# Reading a Binder Interface on a Rieske Domain, One Replacement at a Time

The target is a Rieske domain-containing protein from Caenogastropoda, a large group of snails. Rieske domains typically hold an iron–sulfur cluster.

The binder covers a surface with two characters. One part, on the strands, is acidic: Asp63, Glu65 and Asp66. Beside it lies a greasier stretch with Met67, Leu73, Phe80 and Tyr81, interrupted by the positive charge of Arg82. Loops add His54, Pro77, Ser78 and His79 at the edge.

Target sequence: MSDTDESLSWFEVGTVEELKGQQCRRLYTPSKQYLALFCVKGSEFYATSAQCPHASGPLDQGDIEDMGNDTYLLTCPSHFYRFDLKTGVSTTGLKLKTYPTEVRDGKVFVKAPELVSIKSIKPLT

The binder is a 64-residue minibinder that meets this surface with two helices. Here is the first baseline.

Starting design: SRRRLYLRLKRIFRIGREERARYRRIYKRMKPGSKEAKAFRAFLFAFTDFLVGVNMVIEALEAQ

Predicted complex (target, then binder):
């Protein structure tokens, strides 16, 4: 068994055309352990935990800086810790959890431990 | 004193967060790839590192 793949499933989150219009988005989950979806160059998608590993700052509201050489840094808006968007690595030793993404037939998929959606999920009463 | 340092760093971080937001807005209006945008990007990057450092000291003081 692989270390991570058996706990994760592929979910379609939308079309490239729909999703490329917004650089950072929340991916909602039933558990409310949200993910974040990012679009760079209008066609490349990356997914991470929405909670900064430092103090749970909202990474779906973060900034992405293009550093050149296909390197992108995600900056948390709370305390400005920065993470490589592809690997989750930072210079501080903190590691951001990342999730595989795939584009097929103009649709974006994220491999996640539970259902993910760009639309909020209302709690059941 | 340690309390004076803590309060001073908290003020620096609070003000710095506001300034960083202003600098980000200025940067977003610059022409991508221009000399001024490249220089300001380097400044903004360093300013952000400064704030990370300030907060690290704040948190170390709070842990005691």
């Amino acid at each position: 068994m692989s270390d991570t793949d058996e706990s994760l499933s592929w979910f379609e989150v939308g079309t490239v055309e729909e999703l490329k219009g917004q650089q950072c988005r929340r991916l909602y989950t039933p558990s409310k352990q949200y993910l974040a979806l990012f679009c760079v160059k209008g066609s490349e998608f990356y997914a991470t935990s929405a909670q900064c590993p430092h103090a749970s700052g909202p990474l779906d509201q973060g900034d992405i800086e293009d550093m050149g050489n296909d390197t992108y840094l995600l900056t948390c808006p709370s305390h400005f810790y920065r993470f490589d968007l592809k690997t989750g690595v930072s210079t501080t030793g903190l590691k951001l959890k990342t999730y595989p993404t795939e584009v097929r037939d103009g649709k974006v998929f994220v491999k996640a431990p539970e259902l993910v959606s760009i639309k909020s999920i209302k709690p059941l009463t | 004193s340690r309390r004076r340092l803590y309060l001073r760093l908290k003020r620096i971080f609070r003000i710095g967060r506001e300034e960083r937001a202003r600098y980000r807005r200025i940067y977003k209006r610059m022409k991508p790839g221009s000399k001024e945008a490249k220089a300001f990007r380097a400044f903004l990057f360093a300013f952000t590192d400064f704030l990370v450092g300030v907060n690290m000291v704040i948190e170390a003081l709070e842990a005691q």

On helix 1, Phe13 packs against the target's His79 and Phe80, Arg17 hydrogen-bonds to the backbone of Pro77 and Ser78, and Arg20 and Arg24 form salt bridges with Asp63. On helix 2, Arg41 pairs with Glu65, Phe45 packs on Met67, Leu73 and Arg82, and Asp49 pairs with Arg82. Leu51 and Val52 cover Phe80, while Asn55 and Glu59 reach His79 and His54.

Nobody has tested these proteins for binding: every structure and every outcome below is computed by a structure prediction model. Each variant is compared with the baseline, the best design so far, which changes only when a variant is predicted to improve on it.

## 1. L61F

Leu61 sits near the end of the binder's helix 2 and has no steady contact with the target. The replacement swaps one hydrophobic side chain for a larger, aromatic one.

Predicted binding is essentially unchanged, and the baseline stays as it is. Phe61 finds no steady contact either, so the extra bulk probably adds nothing at the interface.

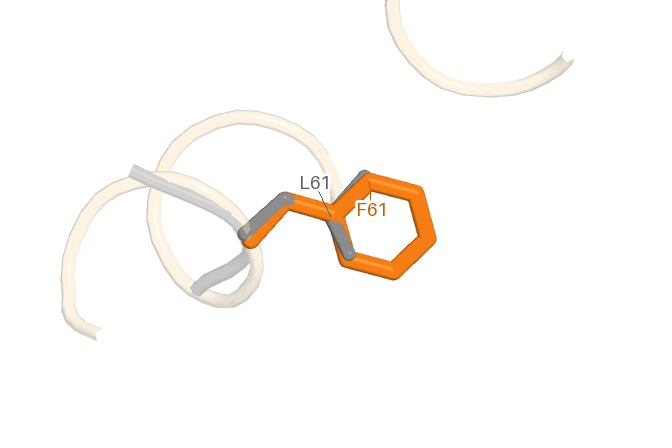
Close-up of L61F, with the old side chain in gray and the new one in orange; no target residue is close enough to be drawn. In every panel, a dashed line is a polar contact in that particular model; the description keeps to bonds found in a majority of the models.

## 2. F45E

Phe45, on helix 2, packs against the target's Met67, Leu73 and Arg82. Glutamate replaces this aromatic ring with a negatively charged chain.

The variant is predicted to bind about as well as the baseline, which is kept. Glu45 only grazes Met67 and Arg82. Nearby, the binder's Arg24 gains a salt bridge with Glu65 while Arg41 loses its own. The contacts don't explain why so much lost packing costs so little.

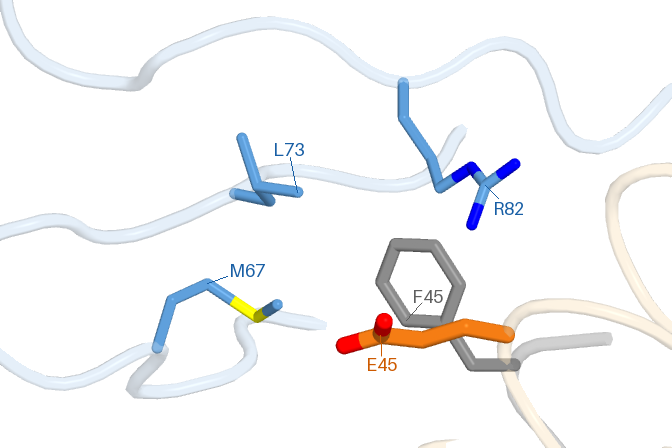
Close-up of F45E, with the target's Met67, Leu73 and Arg82.

## 3. R20Y + D49Y + E59K

Three charged residues change together. Arg20 pairs with the target's Asp63 and packs on Phe80; Asp49 pairs with Arg82; Glu59 hydrogen-bonds to His54. Two become tyrosine, and the third reverses its charge.

This brings a large predicted loss, and the baseline stands. The model no longer settles on a dependable placement for the binder, so no new contacts can be read. Removing charges that matched the target's is a likely contributor, but the three effects can't be separated.

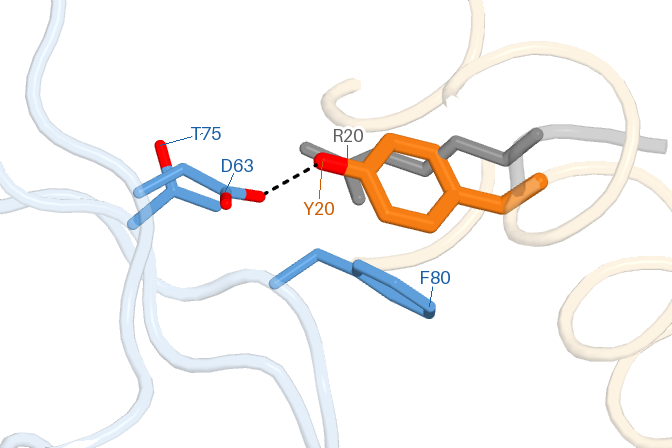
Close-up of R20Y, with the target's Asp63, Thr75 and Phe80.

## 4. N55S

Asn55, on helix 2, packs against the target's His79. Serine is also polar and uncharged, but smaller.

The modelled interaction is neither stronger nor weaker to any meaningful degree, so the baseline is unchanged. Ser55 still packs on His79, and the binder's Phe45 adds contact with Glu65. Keeping a small polar group against the histidine is probably enough here.

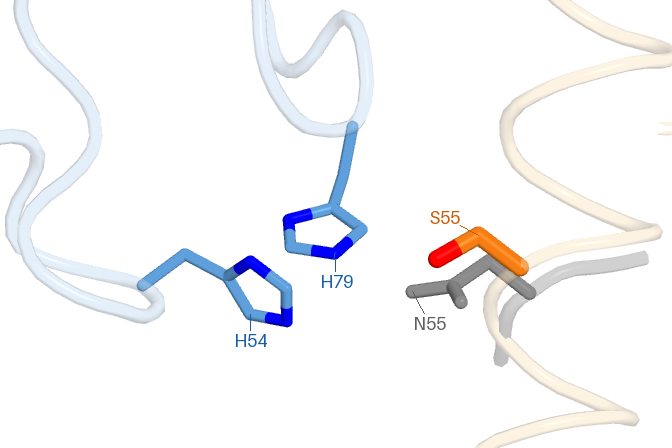
Close-up of N55S, with the target's His54 and His79.

## 5. R20D + R24Y + E59S

Arg20 and Arg24 both form salt bridges with the target's Asp63, and Arg20 also packs on Phe80. Glu59 hydrogen-bonds to His54. This variant gives position 20 a negative charge, position 24 a neutral aromatic ring and position 59 a short polar side chain.

Binding is predicted to weaken greatly; the baseline remains. Again there is no trustworthy bound arrangement from which to read contacts. Two positive charges facing an acidic patch are gone, and one has become negative, so repulsion is a plausible factor, though the variant doesn't isolate it.

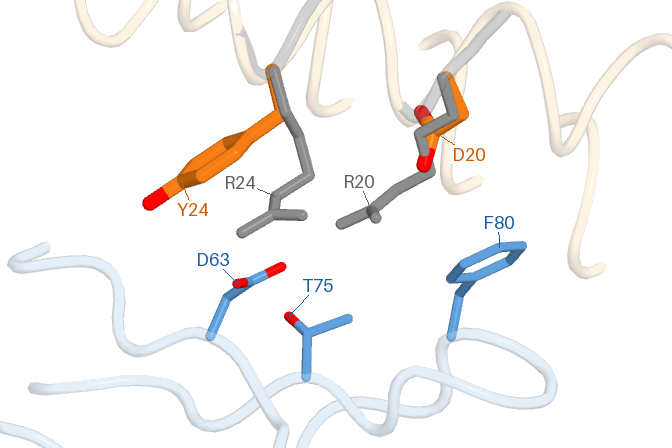
Close-up of R24Y and R20D, with the variant laid onto the earlier design's pose and the target's Asp63, Thr75 and Phe80 drawn.

## 6. R20W

Here position 20 changes alone. Arg20 offers the target both a charge for Asp63 and a long chain that lies against Phe80. Tryptophan gives up the charge for a broad aromatic surface.

The predicted effect is negligible, and the baseline is retained. Trp20 packs on Asp63, Thr75 and Phe80. The likely reading is that added aromatic packing makes up for the lost salt bridge.

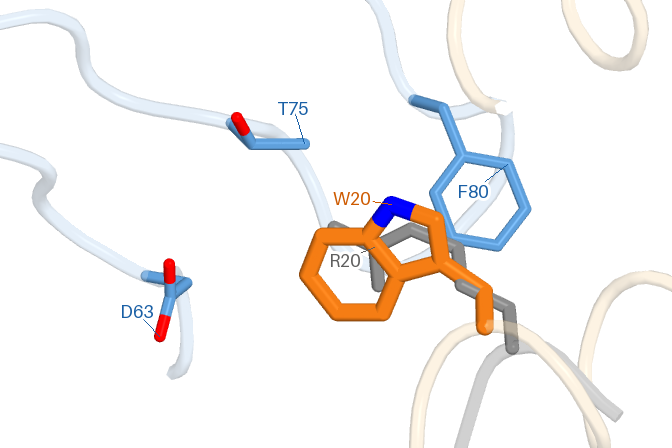
Close-up of R20W, with the target's Asp63, Thr75 and Phe80.

## 7. F13S + R41H + D49E

Phe13 packs on the target's His79 and Phe80. Arg41 packs on Glu65 and Met67, pairs with Glu65 and hydrogen-bonds to the backbone of Asp66. Asp49 pairs with Arg82. The first two replacements are smaller; the third keeps its negative charge.

The variant is predicted to weaken binding, so it is not carried forward. Ser13 makes no steady contact, and His41 keeps only the packing on Met67, while Glu49 preserves the salt bridge with Arg82. The loss therefore probably lies with position 13, position 41 or both.

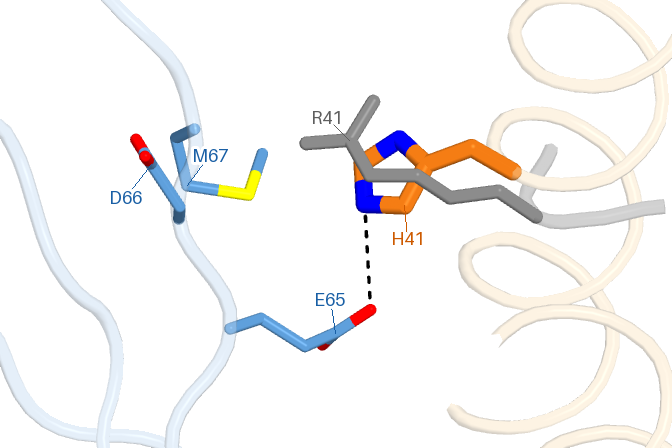
Close-up of R41H, with the target's Glu65, Asp66 and Met67.

## 8. E59Y

Glu59, toward the end of helix 2, hydrogen-bonds to the target's His54. Tyrosine removes the negative charge and brings an aromatic ring.

A predicted loss follows, and the baseline holds. Tyr59 packs on His54, and Asn55 gains hydrogen bonds to His54 and Tyr81. Phe45 also touches Glu65, but Arg24 no longer packs on Asp63. Losing glutamate's charged, polar contact with His54 may matter more than these gains, though the contact changes alone don't settle it.

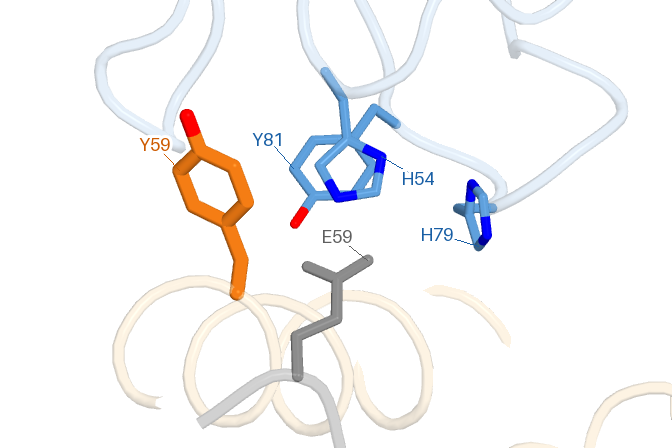
Close-up of E59Y, with the target's His54, His79 and Tyr81.

## 9. R24K

Arg24, on helix 1, packs on the target's Asp63 and forms a salt bridge with it. Lysine carries the same positive charge on a different end group.

Predicted binding stays level with the baseline, which is kept. Lys24 retains the salt bridge but not the packing. Conserving the charge opposite Asp63 is the probable reason so little changes.

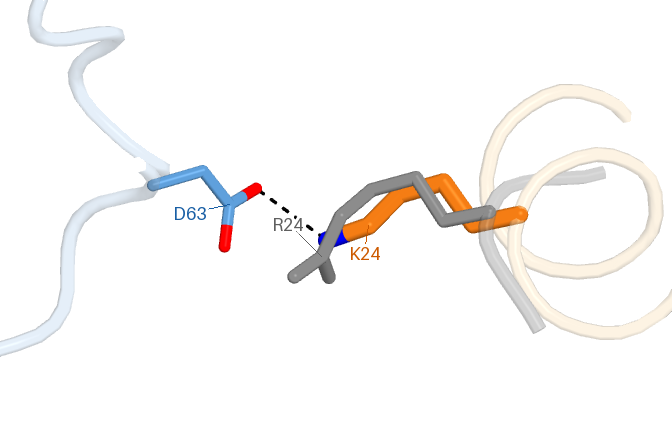
Close-up of R24K, with the target's Asp63.

## 10. F13H

Phe13, on helix 1, packs against the target's His79 and Phe80. Histidine is also aromatic, but smaller and more polar.

By itself, this replacement is predicted to weaken binding, and the baseline stays. His13 makes only slight contact with Ser78 and Phe80. A more polar ring is probably a poorer partner for this largely aromatic spot.

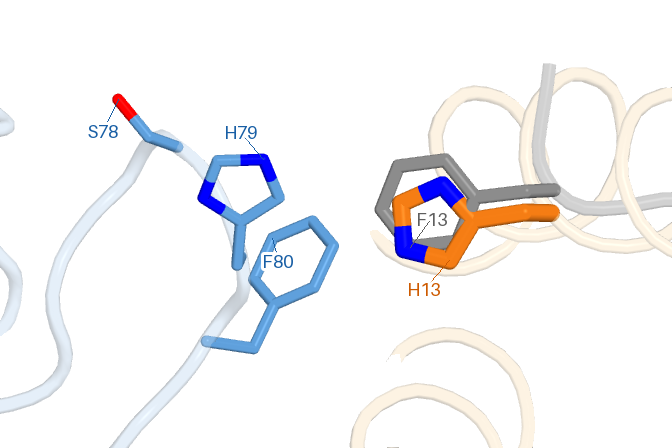
Close-up of F13H, with the target's Ser78, His79 and Phe80.

## 11. R20V + R24A + L51Y

Arg20 and Arg24 pair with the target's Asp63, and Arg20 also packs on Phe80, as does Leu51 from helix 2. The variant replaces both arginines with small hydrophobic residues and makes position 51 aromatic.

The modelled interaction gets weaker, leaving the baseline in place. Val20 and Tyr51 still pack on Phe80, but Ala24 touches nothing steadily. The binder's Lys28 picks up a salt bridge with Asp63, and Tyr27 contacts Glu65, while Thr48 loses Arg82. Losing two positive charges is a likely contributor, though Leu51 changed too.

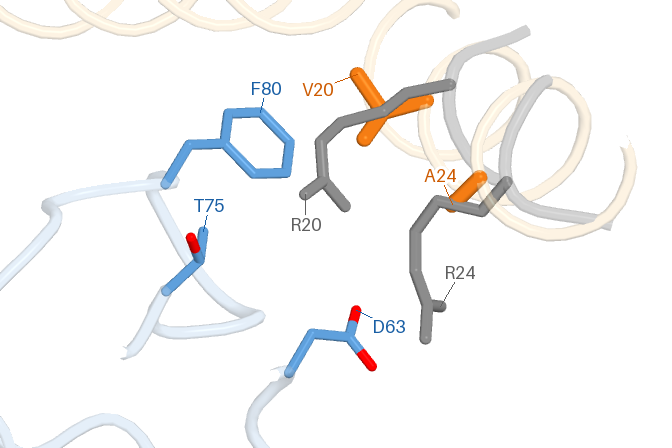
Close-up of R20V and R24A, with the target's Asp63, Thr75 and Phe80.

## 12. F13Y + R20N + R41N

Phe13 packs on the target's His79 and Phe80, Arg20 pairs with Asp63, and Arg41 pairs with Glu65. Tyrosine adds a hydroxyl group to the ring at 13, while asparagine removes the positive charge at 20 and 41.

This combination carries a predicted loss, so the baseline does not move. The model gives no reliable placement, and therefore no contacts to compare. Two fewer positive charges facing acidic residues may well contribute; the part played by Tyr13 is unknown.

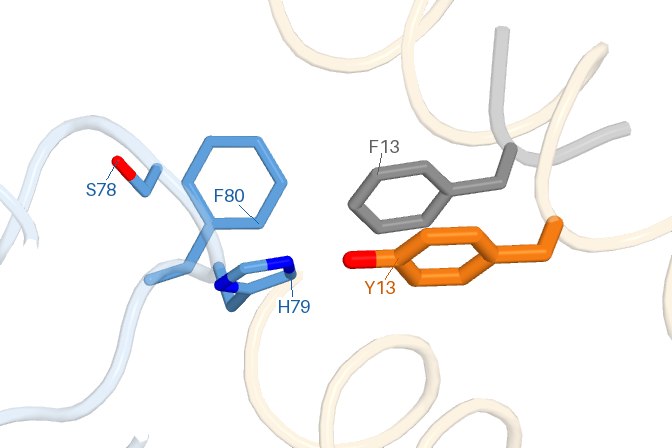
Close-up of F13Y, with the target's Ser78, His79 and Phe80.

## 13. A21F

Ala21 lies on helix 1, between the contacting arginines in sequence, and has no steady contact with the target. Phenylalanine puts a large hydrophobic ring there.

The variant is predicted to strengthen binding and becomes the new baseline. Phe21 packs on Pro77. Arg24 gains a salt bridge with Glu65 and a hydrogen bond to the backbone of Ile64, and Tyr27 hydrogen-bonds to Glu65. Phe45 gives up Leu73 and Arg82. New hydrophobic contact with Pro77 is the likeliest source of the gain.

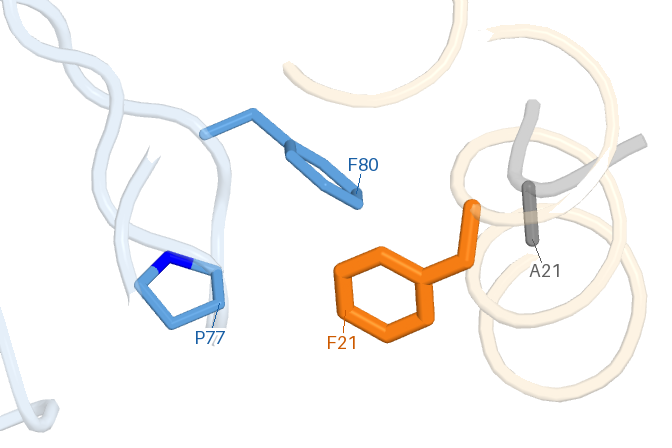
Close-up of A21F, with the target's Pro77 and Phe80.

## 14. Y27L

In the new baseline, Tyr27 on helix 1 hydrogen-bonds to the target's Glu65. Leucine is hydrophobic and can't make that bond.

Binding is predicted to weaken, and the A21F baseline is kept. Leu27 has no steady contact. Phe21 also leaves Pro77, and Arg24 loses the backbone of Ile64, although Phe45 regains Arg82. The missing polar partner for Glu65 is a reasonable explanation.

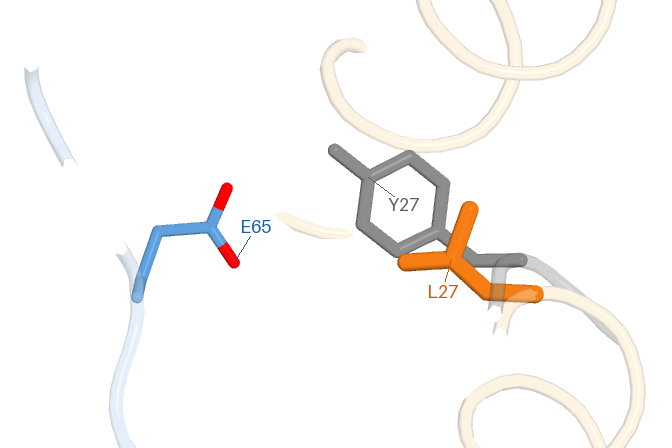
Close-up of Y27L, with the target's Glu65.

## 15. F21W

Phe21 packs on the target's Pro77. Tryptophan is aromatic too, but larger.

This is a predicted loss, so Phe21 stays in the baseline. Trp21 makes no steady contact, and Arg24 loses its hydrogen bond to the backbone of Ile64. The larger ring system probably fits less well beside Pro77.

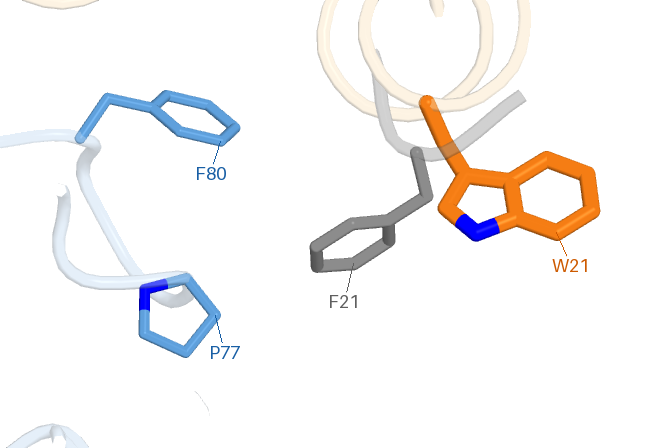
Close-up of F21W, with the target's Pro77 and Phe80.

## 16. Y27M + F45H + L51F

Tyr27 hydrogen-bonds to the target's Glu65, Phe45 packs on Glu65 and Met67, and Leu51 packs on Phe80. The replacements make position 27 nonpolar, position 45 more polar and position 51 aromatic.

The modelled interaction becomes much weaker; the baseline is untouched. Met27 has no steady contact. His45 keeps its packing and adds hydrogen bonds to Glu65 and Arg82, and Phe51 still covers Phe80. Elsewhere, Phe21 loses Pro77, and Arg17 and Arg24 lose backbone hydrogen bonds. Losing Tyr27's polar contact may contribute, but no single replacement can be blamed.

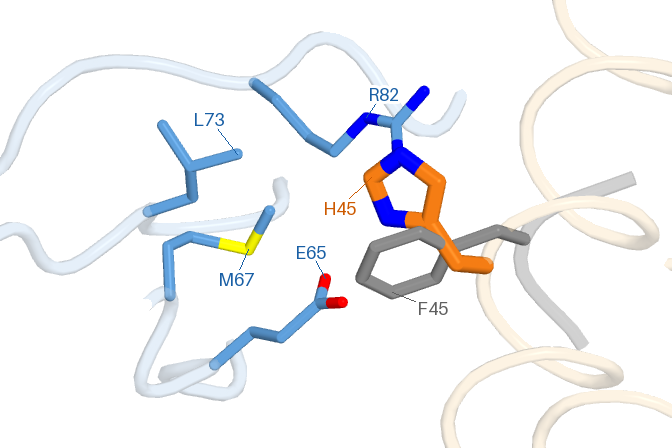
Close-up of F45H, with the target's Glu65, Met67, Leu73 and Arg82.

## 17. R20Q

Arg20 still pairs with the target's Asp63 and packs on Phe80. Glutamine is polar but uncharged.

The variant is predicted to bind less well, and the baseline remains. Gln20 keeps only the packing on Phe80. Lys28 gains a salt bridge with Asp63 and Phe45 recovers Leu73 and Arg82, but Arg24 and Tyr27 lose their bonds to Glu65. Glutamine supplies neither arginine's charge nor a broad aromatic surface, which probably explains the loss.

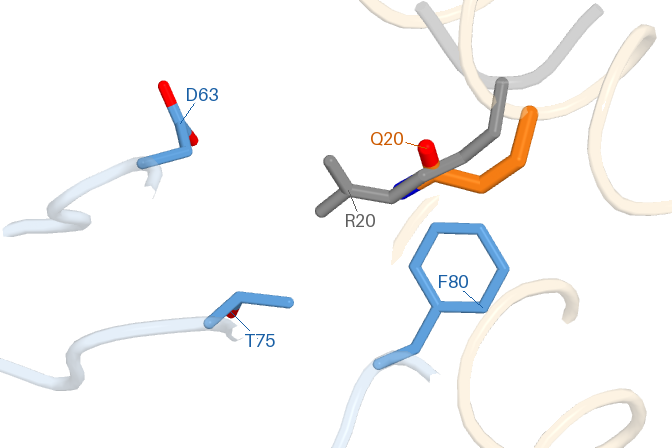
Close-up of R20Q, with the target's Asp63, Thr75 and Phe80.

## 18. G16Y + A37H + T48E

Gly16 on helix 1 and Ala37 on helix 2 have no steady contact with the target, while Thr48 packs on Phe80. The variant adds an aromatic ring at 16, an imidazole at 37 and a negative charge at 48.

Binding is predicted to strengthen, and all three replacements enter the baseline. Glu48 still packs on Phe80 and forms a salt bridge with Arg82. Tyr16 makes no steady contact, and His37 merely brushes Glu65. Phe45 again reaches Leu73 and Arg82, and Arg41 packs on Met67, while Arg24 loses the backbone of Ile64. The opposite charges of Glu48 and Arg82 offer the clearest explanation, but the three effects are not isolated.

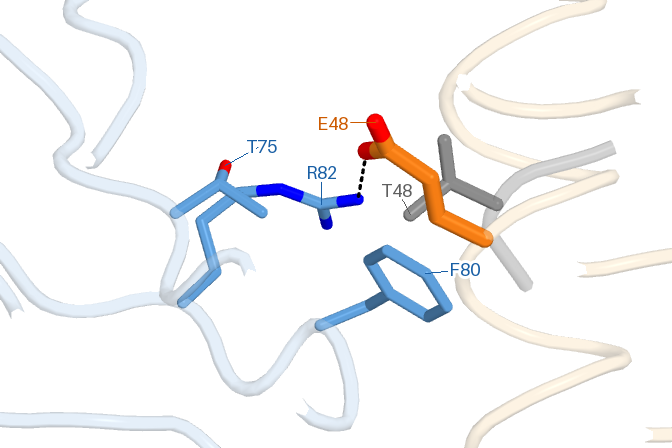
Close-up of T48E, with the target's Thr75, Phe80 and Arg82.

## 19. G53A

Gly53, on helix 2, has no steady contact with the target. Alanine adds a single methyl group.

The prediction shows no real change, so Gly53 stays. Ala53 doesn't contact the target either, which fits the flat result.

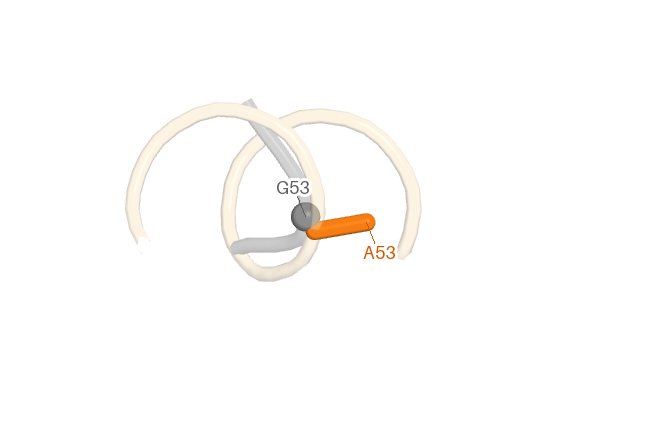
Close-up of G53A; no target residue is close enough to be drawn.

## The final design

The best design is the baseline from variant 18, carrying A21F + G16Y + A37H + T48E. It is predicted to bind far more strongly than the starting design.

Final design: SRRRLYLRLKRIFRIYREERFRYRRIYKRMKPGSKEHKAFRAFLFAFEDFLVGVNMVIEALEAQ

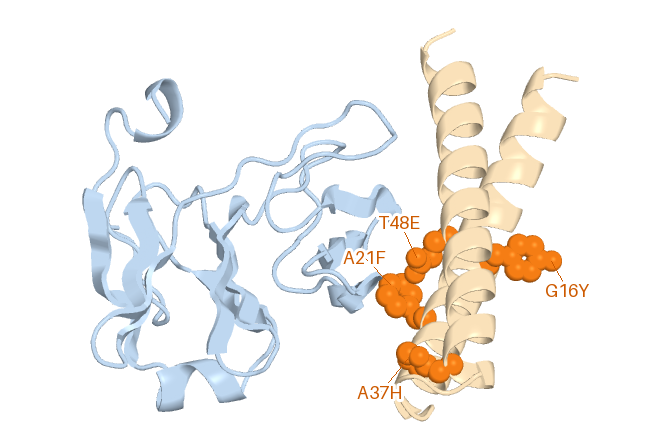
The whole final complex, with the target in pale blue, the binder in pale orange and the side chains that differ from the start as orange spheres.

## What this target wants from a binder

The predictions favor positive charge facing the target's acidic strand residues. Arg20 and Arg24 serve Asp63, with Arg24 also reaching Glu65, and Arg41 serves Glu65. Lysine is tolerated at 24. At 20, tryptophan holds level but glutamine is predicted to weaken binding. Losses at 41 came only in combinations, so its importance is likely rather than shown. Tyr27 adds a useful polar contact with Glu65, which leucine can't replace.

Around Pro77, His79 and Phe80, hydrophobic side chains of the right size are favored. Phenylalanine suits position 13 better than histidine, and suits position 21 better than alanine or tryptophan. Position 45 is less clear: Phe45 packs widely, yet glutamate there alone changes little.

Arg82 calls for negative charge, supplied by Asp49 and, in the final design, Glu48. The benefit of Glu48 remains tied to Tyr16 and His37. At the loop edge, Glu59 is preferred over tyrosine beside His54, while Asn55 can become serine without a predicted cost.

What to avoid is stripping positive charge from the acidic side, especially at several positions at once, or assuming that a larger ring always packs better. Changes at 53 and 61, which don't touch the target, are predicted to matter little.